Antibody Fv substitutions against a mycothiol-dependent maleylpyruvate isomerase metal-binding domain

The antibody covered a surface formed by two helical stretches and a neighbouring loop of the target, an actinomycete protein containing a mycothiol-dependent maleylpyruvate isomerase metal-binding domain. All structures and changes in binding described here were computed, and none was measured.

Target: MTGTSHPLDLLTRAAEVMSASLHGAAQVMPTRPTPCTEWDLGTLVHHVSDSVAALTELISGATPCPGPKGDCTQVQFEIRRLLQAVSRSPCDRPDIGLTALTGAFELTVHAWDVNESTGRRAPLPADLVSTLLTFAPVVLGNVEREGLFDSSYPPSSDQCTDTDRLLAMFGRKGEIVR

Starting Fv: VH: EVQLEQSGAELMKPGASVKISCKATGYTFTKYEMEWIKQRPGHSLEWIGEINPEDGDTYYNEKVKGKVTFTADASSNTAYMQLSSLTSEDSAVYYCAREGRGDYYWGQGTTLTVSS VL: DIELTQSPATLSVTPGDSVSLSCRASQSVLQFLHWYQQKSHESPRLLIKYFPYRDSGIPSRFSGSGSGTDFTLSINSVETEDFGVYFCQQTLSRPYTFGGGTKLDIK

Predicted structure:
Amino acid sequence: MTGTSHPLDLLTRAAEVMSASLHGAAQVMPTRPTPCTEWDLGTLVHHVSDSVAALTELISGATPCPGPKGDCTQVQFEIRRLLQAVSRSPCDRPDIGLTALTGAFELTVHAWDVNESTGRRAPLPADLVSTLLTFAPVVLGNVEREGLFDSSYPPSSDQCTDTDRLLAMFGRKGEIVR
Amino acid sequence: EVQLEQSGAELMKPGASVKISCKATGYTFTKYEMEWIKQRPGHSLEWIGEINPEDGDTYYNEKVKGKVTFTADASSNTAYMQLSSLTSEDSAVYYCAREGRGDYYWGQGTTLTVSS
Amino acid sequence: DIELTQSPATLSVTPGDSVSLSCRASQSVLQFLHWYQQKSHESPRLLIKYFPYRDSGIPSRFSGSGSGTDFTLSINSVETEDFGVYFCQQTLSRPYTFGGGTKLDIK
């Protein structure tokens, strides 16, 4: 791995950031808009639940738990399951590195979406964002075609923050491909 | 409706072994870990470990290493905890519990008394 | 192991008073903290799950504030049915651990 962090460590950190963002989501109406223009907050939380469950299955091989569509407490349960799957994961599965990186990007950007919707607008951890950006060429080259990312616009200014750059990769000018 | 029904109270002698059961209904038994918790009279709750009924994987609190063994029988939807080499320190109420998606269910408890 | 420290150990109040119970973790437990009420000879009853969400059927007079390492359970206008012992539990990291409890007594 290049840089200072293993992909599973990045996924762990991203899941923790999402867990913190969901704390605020319980305080507001699920009908609030999000930066994902086609999704209200409730729909975004449901999508996060599905994404976390899928990541857990891919990393551990475990079958997803059946149950009703997620609210914030169900997503918190799913996040704990993901964290446990990551901690148990054998280091000799080279295919989970890319899955973990893709998940880390997705959960980090969606944590920002949740914070924007709830009005919390807490900054993403700078060290997480900077580290994720060092892996951007790997992720863009391998998963761009799978619909996990919108078209992105490179930042046009040298004064752009790393968070601005990360969000631009996901087309955070209000559009997500269906 | 999720229900966890535990076996009845046990009166045992030091040195013996006992097996406490927890029968689960109202959910897919193999999809959730079953947890065990101990509470001695006048004390707080102590988490003693869990079993994954799907693959039999277990985790034991270090404090109970060698004292307890968890098993699960998917055909009867029943989890078991066996305690061995009983001492008076094992006298407690034992609960089974299952954390689910947004829920956390507890059995009614099984009182174990170990007396000489 | 993550240690949970509850304070005060005992709290004596009159029905109608508002109270706050503290749970402090030795390290961050994120949102994976739960609160229980236990009455004599009963199983613990879940009040707050994945802090600060109330469990189904729990009255709105129960609420939680805090995160990470410092958690507070508040009961606005205590009712006679609220007396008992309150425990916090973390489920971030195994072994999962409980606090020592806070006994809420009638004054």
């Amino acid at each position: 791995m290049t840089g200072t962090s293993h992909p599973l460590d990045l996924l762990t950190r991203a899941a923790e950031v999402m867990s913190a963002s969901l704390h605020g989501a319980a305080q507001v109406m699920p009908t609030r808009p999000t930066p994902c223009t086609e999704w209200d907050l409730g729909t975004l939380v449901h999508h996060v639940s599905d994404s976390v469950a899928a990541l857990t299955e891919l990393i551990s091989g475990a079958t997803p738990c059946p149950g009703p569509k997620g609210d914030c407490t169900q997503v918190q349960f799913e996040i704990r399951r993901l964290l446990q799957a990551v901690s148990r994961s054998p280091c000799d599965r080279p295919d989970i590195g890319l899955t973990a990186l893709t998940g880390a990007f997705e959960l980090t950007v969606h944590a920002w979406d949740v914070n924007e919707s709830t009005g919390r607008r807490a900054p993403l951890p700078a060290d997480l964002v900077s580290t994720l950006l060092t892996f951007a060429p790997v992720v863009l080259g391998n998963v761009e075609r799978e619909g996990l990312f919108d078209s992105s616009y490179p930042p046009s200014s040298d004064q752009c923050t790393d968070t601005d750059r990360l969000l631009a990769m996901f087309g955070r000018k209000g559009e997500i491909v269906r | 409706e999720v229900q966890l029904e535990q076996s009845g109270a046990e009166l045992m002698k030091p040195g013996a072994s006992v097996k406490i059961s927890c029968k689960a209904t109202g959910y897919t038994f193999t999809k959730y870990e079953m947890e065990w918790i101990k509470q001695r009279p006048g004390h707080s709750l102590e988490w003693i470990g869990e079993i994954n009924p799907e693959d039999g994987d277990t985790y034991y609190n270090e404090k109970v290493k060698g004292k307890v063994t968890f098993t699960a029988d998917a055909s009867s939807n029943t989890a078991y905890m066996q305690l061995s080499s009983l001492t008076s320190e094992d006298s407690a109420v034992y609960y089974c519990a299952r954390e689910g998606r947004g829920d956390y269910y507890w059995g009614q408890g099984t009182t174990l008394t170990v007396s000489s | 192991d993550i240690e949970l420290t509850q304070s005060p150990a005992t709290l004596s109040v009159t029905p109608g008073d508002s109270v706050s119970l503290s749970c402090r973790a030795s390290q961050s437990v994120l949102q994976f903290l739960h609160w229980y009420q236990q009455k004599s000879h009963e199983s613990p009853r879940l009040l707050i799950k994945y802090f600060p969400y109330r469990d189904s059927g729990i009255p709105s007079r129960f609420s939680g504030s805090g995160s990470g390492t410092d958690f507070t359970l508040s009961i606005n206008s205590v009712e006679t049915e609220d007396f008992g012992v309150y425990f916090c539990q973390q489920t971030l990291s195994r072994p999962y651990t409980f606090g020592g409890g806070t006994k809420l007594d009638i004054k």

H: and L: mark the antibody's heavy and light chains, numbered sequentially along each chain. Residues without a prefix belong to the target.

The first trial was H:G100→S + L:L30→I. The glycine, in CDR-H3, grazed F77, and the leucine, in CDR-L1, rested on E16. With these substitutions, the binder likely ranked below the starting design, which was kept. No reliable complex emerged, so the contacts offered no explanation.

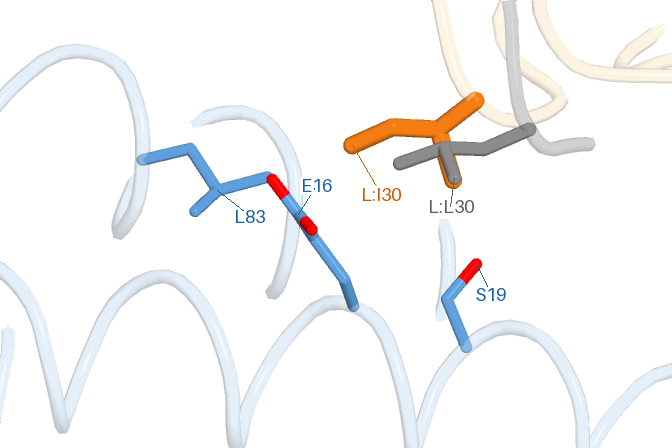
L:L30→I is shown near E16, S19 and L83, with the old side chain gray, the new one orange and target residues blue. Only one of the repeated predictions is pictured each time, with dashes for its possible hydrogen bonds; a bond that most other predictions lack is treated as absent in the text.

The next trial, H:G100→W + L:L92→M, replaced the same glycine and a CDR-L3 leucine that brushed L83. Once these were made, the predicted interaction was severely undermined, and the antibody could not be placed with confidence. The loop may have needed glycine's small size or flexibility.

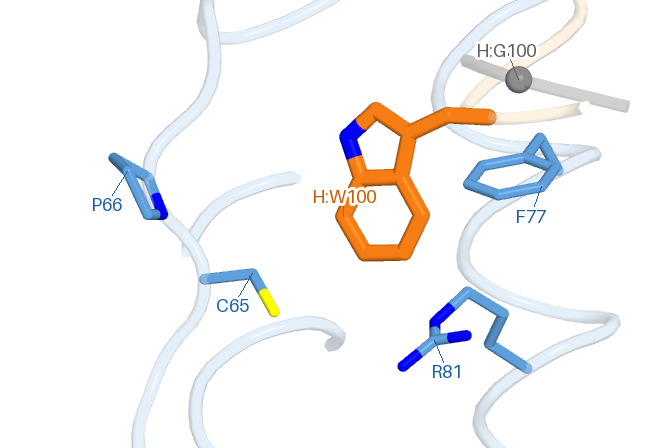
H:G100→W is shown with C65, P66, F77 and R81.

In L:Q31→F + L:Y53→F, the glutamine had hydrogen-bonded to H23 and touched Q76. The CDR-L2 tyrosine had bonded to the L22 backbone and lain against A26, C72 and T73. The variant was predicted to engage the target far less strongly than the starting design. Its placement was uncertain, but crowding at L:31 or loss of the tyrosine hydroxyl could have been responsible.

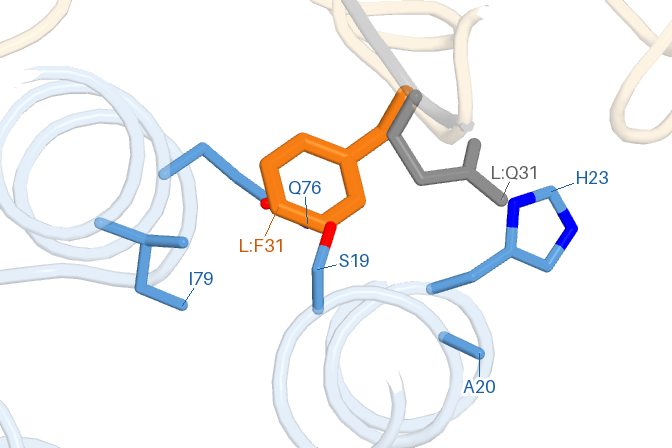
L:Q31→F is overlaid on the earlier complex near S19, H23, Q76 and I79.

Then came H:K31→R + H:E33→L + H:E99→D + H:R101→Y. In CDR-H1, H:K31 lay on P66 and H:E33 skimmed R81. In CDR-H3, H:E99 met F77 and formed a salt bridge with R80, while H:R101 paired with E78, bonded to the P68 backbone and touched C65, Q74 and F77. Under these substitutions, predicted binding was far worse. Without a dependable structure, the cause remained unresolved.

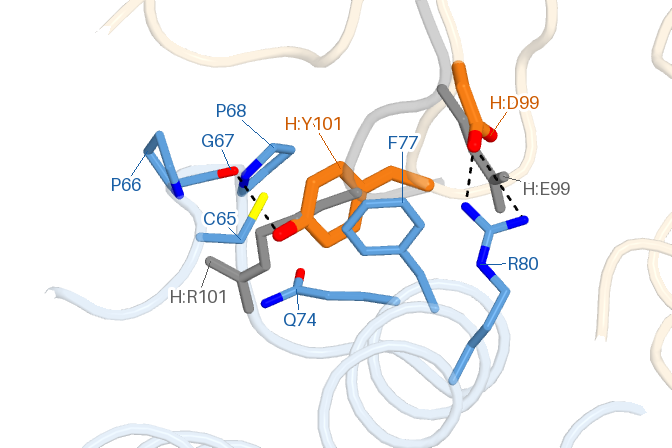
H:R101→Y and H:E99→D are shown with the C65–P68 loop, Q74, F77 and R80.

H:R101→G + L:T91→V removed that same arginine side chain and replaced a CDR-L3 threonine that hydrogen-bonded to R80. With this pair, the binder likely ranked far above the starting design, and it became the best design so far. The backbones of H:G101 and H:G102 now bonded to Q74, while L:V91 kept a backbone bond to R80 and nestled against it. Glycine may have let the loop settle closer, outweighing the lost salt bridge, although neither substitution was tested alone.

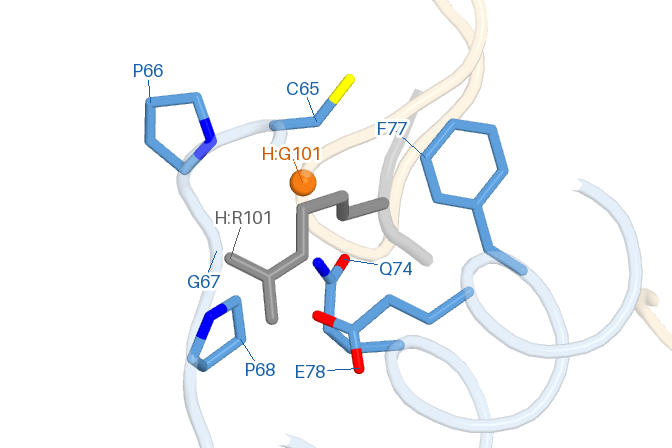
H:R101→G is shown with the C65–P68 loop, Q74, F77 and E78.

The following trial was H:E99→R + L:F32→Y + L:V91→T + L:Y96→R. The first three residues all contacted R80, L:F32 also touched Q76 and L83, and L:Y96 bonded to Q84. Once these were made, the modelled interaction was much weaker than in the best design so far. No trustworthy arrangement was found. Exchanging an acid for arginine and adding another arginine probably set up repulsion near R80.

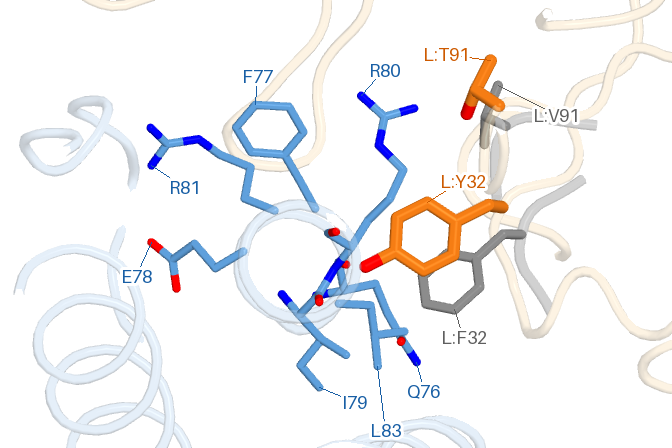
L:F32→Y and L:V91→T are overlaid on the earlier complex near Q76, F77, R80 and L83.

H:K31→D + H:E33→L replaced the lysine on P66 and a glutamate that then had no persistent target contact. This variant was predicted to engage the target far less strongly than the best design so far. The complex was poorly defined, leaving open whether the charge reversal, the leucine or their combination was at fault.

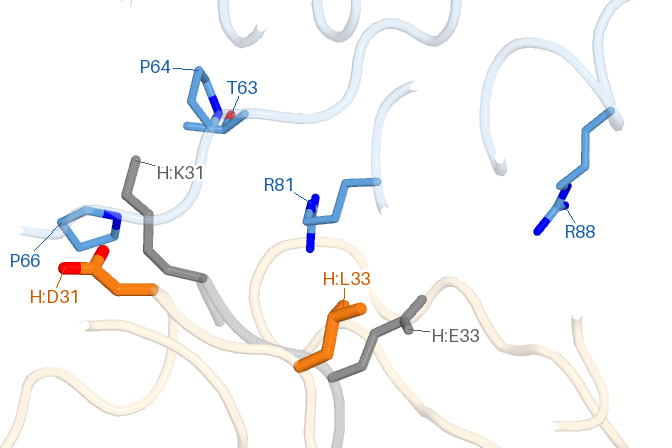
H:K31→D and H:E33→L are shown with T63, P64, P66, R81 and R88.

In L:Q31→V + L:R94→F, the glutamine had rested on H23, and the CDR-L3 arginine had sat near the similarly charged R88. Under this pair, predicted binding was better, and both were carried forward. Valine kept the H23 contact, and phenylalanine lay against Q84 and R88. Salt bridges appeared from H:D57 to R88 and from H:E33 to R81, and L:F51 met H23, though L:Y96 lost its bond to Q84. Relief of charge repulsion was a plausible reason, but valine may have contributed too.

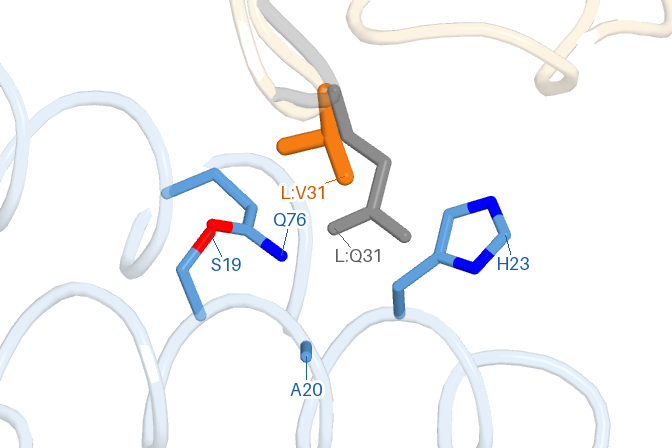
L:Q31→V is shown with S19, A20, H23 and Q76.

Next was H:Y32→L + L:P52→S + L:L92→I + L:F94→T. The tyrosine lay along C65 and P66 and bonded to the P66 backbone, the proline touched H23, the leucine's backbone bonded to Q84, and the phenylalanine covered Q84 and R88. With these, the binder likely ranked below the best design so far. Serine gained a hydrogen bond to H23, but H:L32 left P66 for F77, isoleucine held no lasting contact, and threonine only skimmed Q84 and R88. H:E50 paired with R88 in place of H:D57. Losing both aromatic rings probably cost more than the new bonds returned.

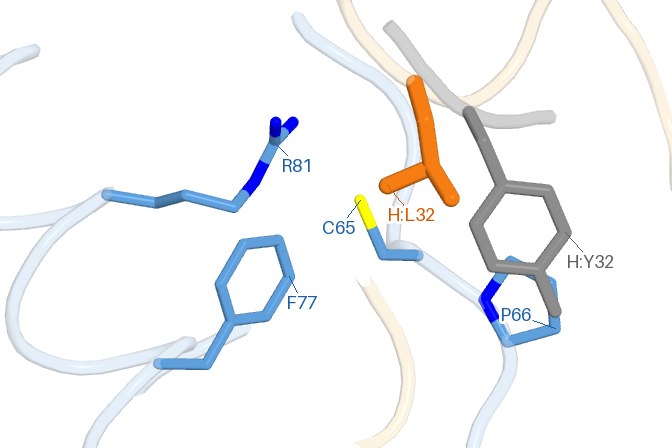
H:Y32→L is shown with C65, P66, F77 and R81.

H:Y32→H + H:Y59→F + L:Y50→V + L:Y96→H replaced four tyrosines. H:Y32 held the P66 loop, H:Y59 leaned on R88, L:Y50 spanned T73, Q76 and F77, and both light-chain tyrosines bonded to R80. Once these were made, the predicted interaction was greatly undermined. The antibody shifted, H:H32 lost steady contact, and H:F59 and L:H96 barely reached the target. L:V50 retained only T73 and F77. Tyrosine's combination of reach, ring and hydroxyl seemed to matter at one or more of these sites.

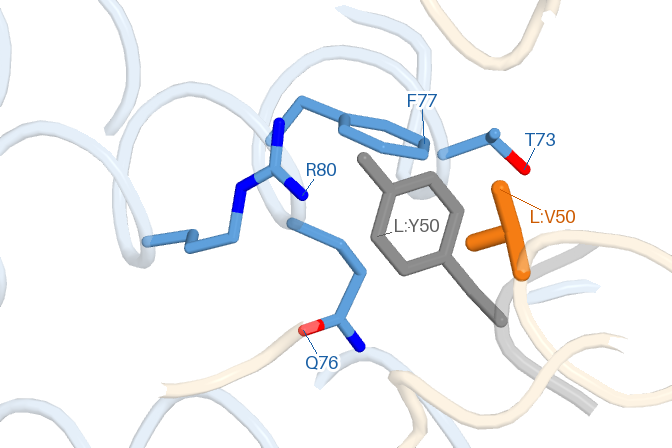
L:Y50→V is shown with T73, Q76, F77 and R80.

In H:E99→W + H:G102→N + L:L30→K + L:V91→E, the original residues supplied, respectively, the R80 salt bridge, a backbone bond to Q74, contact with E16 and contact with R80. The variant was predicted to engage the target much less strongly than the best design so far. No credible complex formed in the model, even though the new charges looked complementary to E16 and R80. Losing the H:99 acid or crowding CDR-H3 may have dominated.

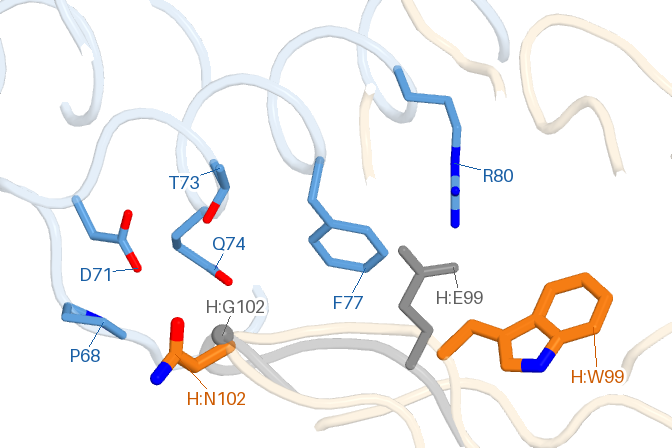
H:G102→N and H:E99→W are overlaid on the earlier complex near T73, Q74, F77 and R80.

Another trial combined H:E33→W + H:G101→Q + L:Y53→I + L:S93→Q. The glutamate paired with R81, the glycine bonded to Q74, the tyrosine bonded to the H23 backbone and touched A26 and T73, and the serine brushed Q84. Under these substitutions, predicted binding was far worse, with no well-defined complex. The result was consistent with earlier hints favoring glycine at H:101 and tyrosine at L:53, without isolating either.

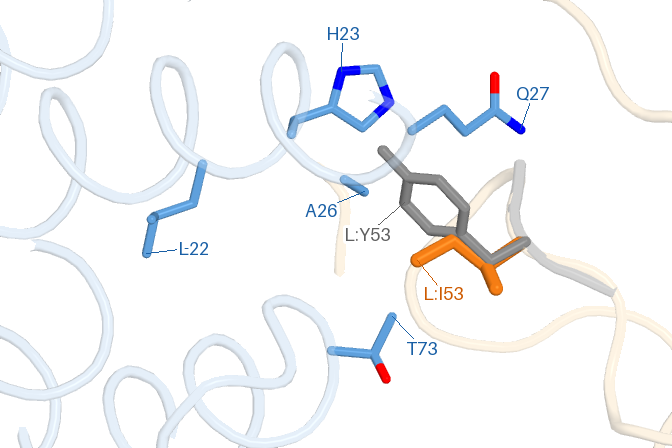
L:Y53→I is overlaid on the earlier complex near L22, H23, A26 and T73.

H:E33→L + H:E99→D + L:P52→S + L:V91→N replaced the acids paired with R81 and R80, the proline on H23 and the valine on R80. With these, the binder likely ranked above the best design so far, and all four were kept. Leucine lay against F77 and R81, while H:E50 took over the R81 salt bridge. Aspartate preserved the R80 pairing, serine bonded to H23, and asparagine touched R80 while its backbone bonded to Q84. L:Y50 left F77 and gained bonds to H23 and T73. Adding a hydrophobic contact while keeping both arginines paired may have helped. Three of these substitutions had appeared in weaker variants, so their value probably depended on the accompanying changes.

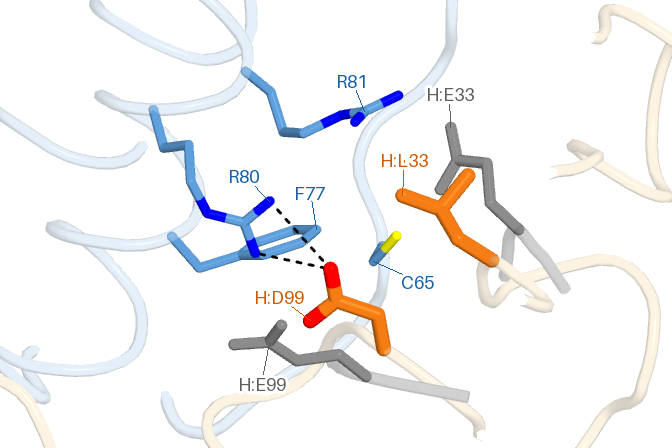
H:E33→L and H:E99→D are shown with C65, F77, R80 and R81.

In H:G100→I + H:G102→S + L:F32→H + L:Y50→E, H:G100 had grazed C65 and F77, and H:G102 had bonded to Q74. L:F32 had met Q76 and R80, and L:Y50 had contacted H23, T73 and Q76. Once these were made, the predicted interaction was sharply undermined. The light-chain replacements kept most contacts, apart from the bond to T73. Isoleucine only brushed F77, serine lost Q74, and H:Y32 let go of C65 and P66, suggesting that the added side chains disturbed the heavy-chain loops.

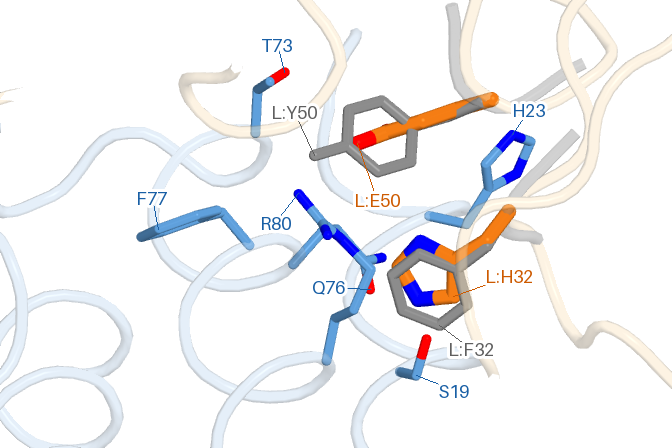
L:Y50→E and L:F32→H are shown with H23, T73, Q76, F77 and R80.

The best design overall carried H:E33→L + H:E99→D + H:R101→G + L:Q31→V + L:P52→S + L:T91→N + L:R94→F. It was predicted to bind far better than the start, with a confidently modelled interface.

Final Fv: VH: EVQLEQSGAELMKPGASVKISCKATGYTFTKYLMEWIKQRPGHSLEWIGEINPEDGDTYYNEKVKGKVTFTADASSNTAYMQLSSLTSEDSAVYYCARDGGGDYYWGQGTTLTVSS VL: DIELTQSPATLSVTPGDSVSLSCRASQSVLVFLHWYQQKSHESPRLLIKYFSYRDSGIPSRFSGSGSGTDFTLSINSVETEDFGVYFCQQNLSFPYTFGGGTKLDIK

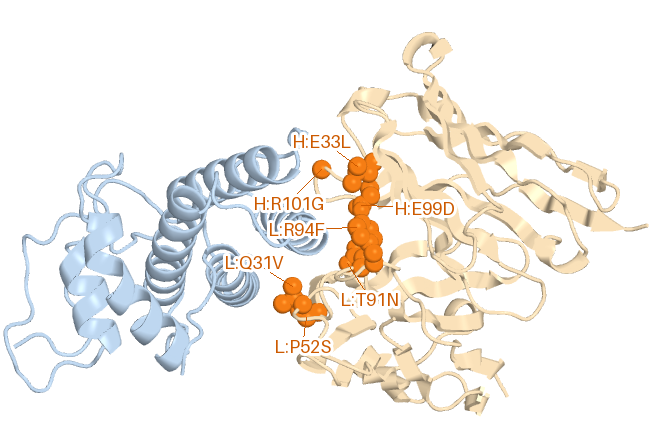
The final complex is shown with the target pale blue, the binder pale orange and side chains that differ from the start as orange spheres.

The predictions favored acidic partners for the target's arginines: H:D99 for R80, H:E50 for R81 and H:D57 for R88. Around these, they favored leucine at H:33 against F77 and aromatic rings at H:59, L:32, L:94 and L:96. Glycines at H:100–102 suited the approach to Q74, and tyrosine at H:32 suited the P66 loop. Near H23, the preferred set was a compact L:V31, a hydrogen-bonding L:S52 and tyrosines at L:50 and L:53, while L:91 accepted valine or asparagine beside R80. The predictions disfavored positive charge facing the arginines, side chains on the CDR-H3 glycines and replacement of the contacting tyrosines. Since every trial combined substitutions, these preferences were inferred from groups of changes.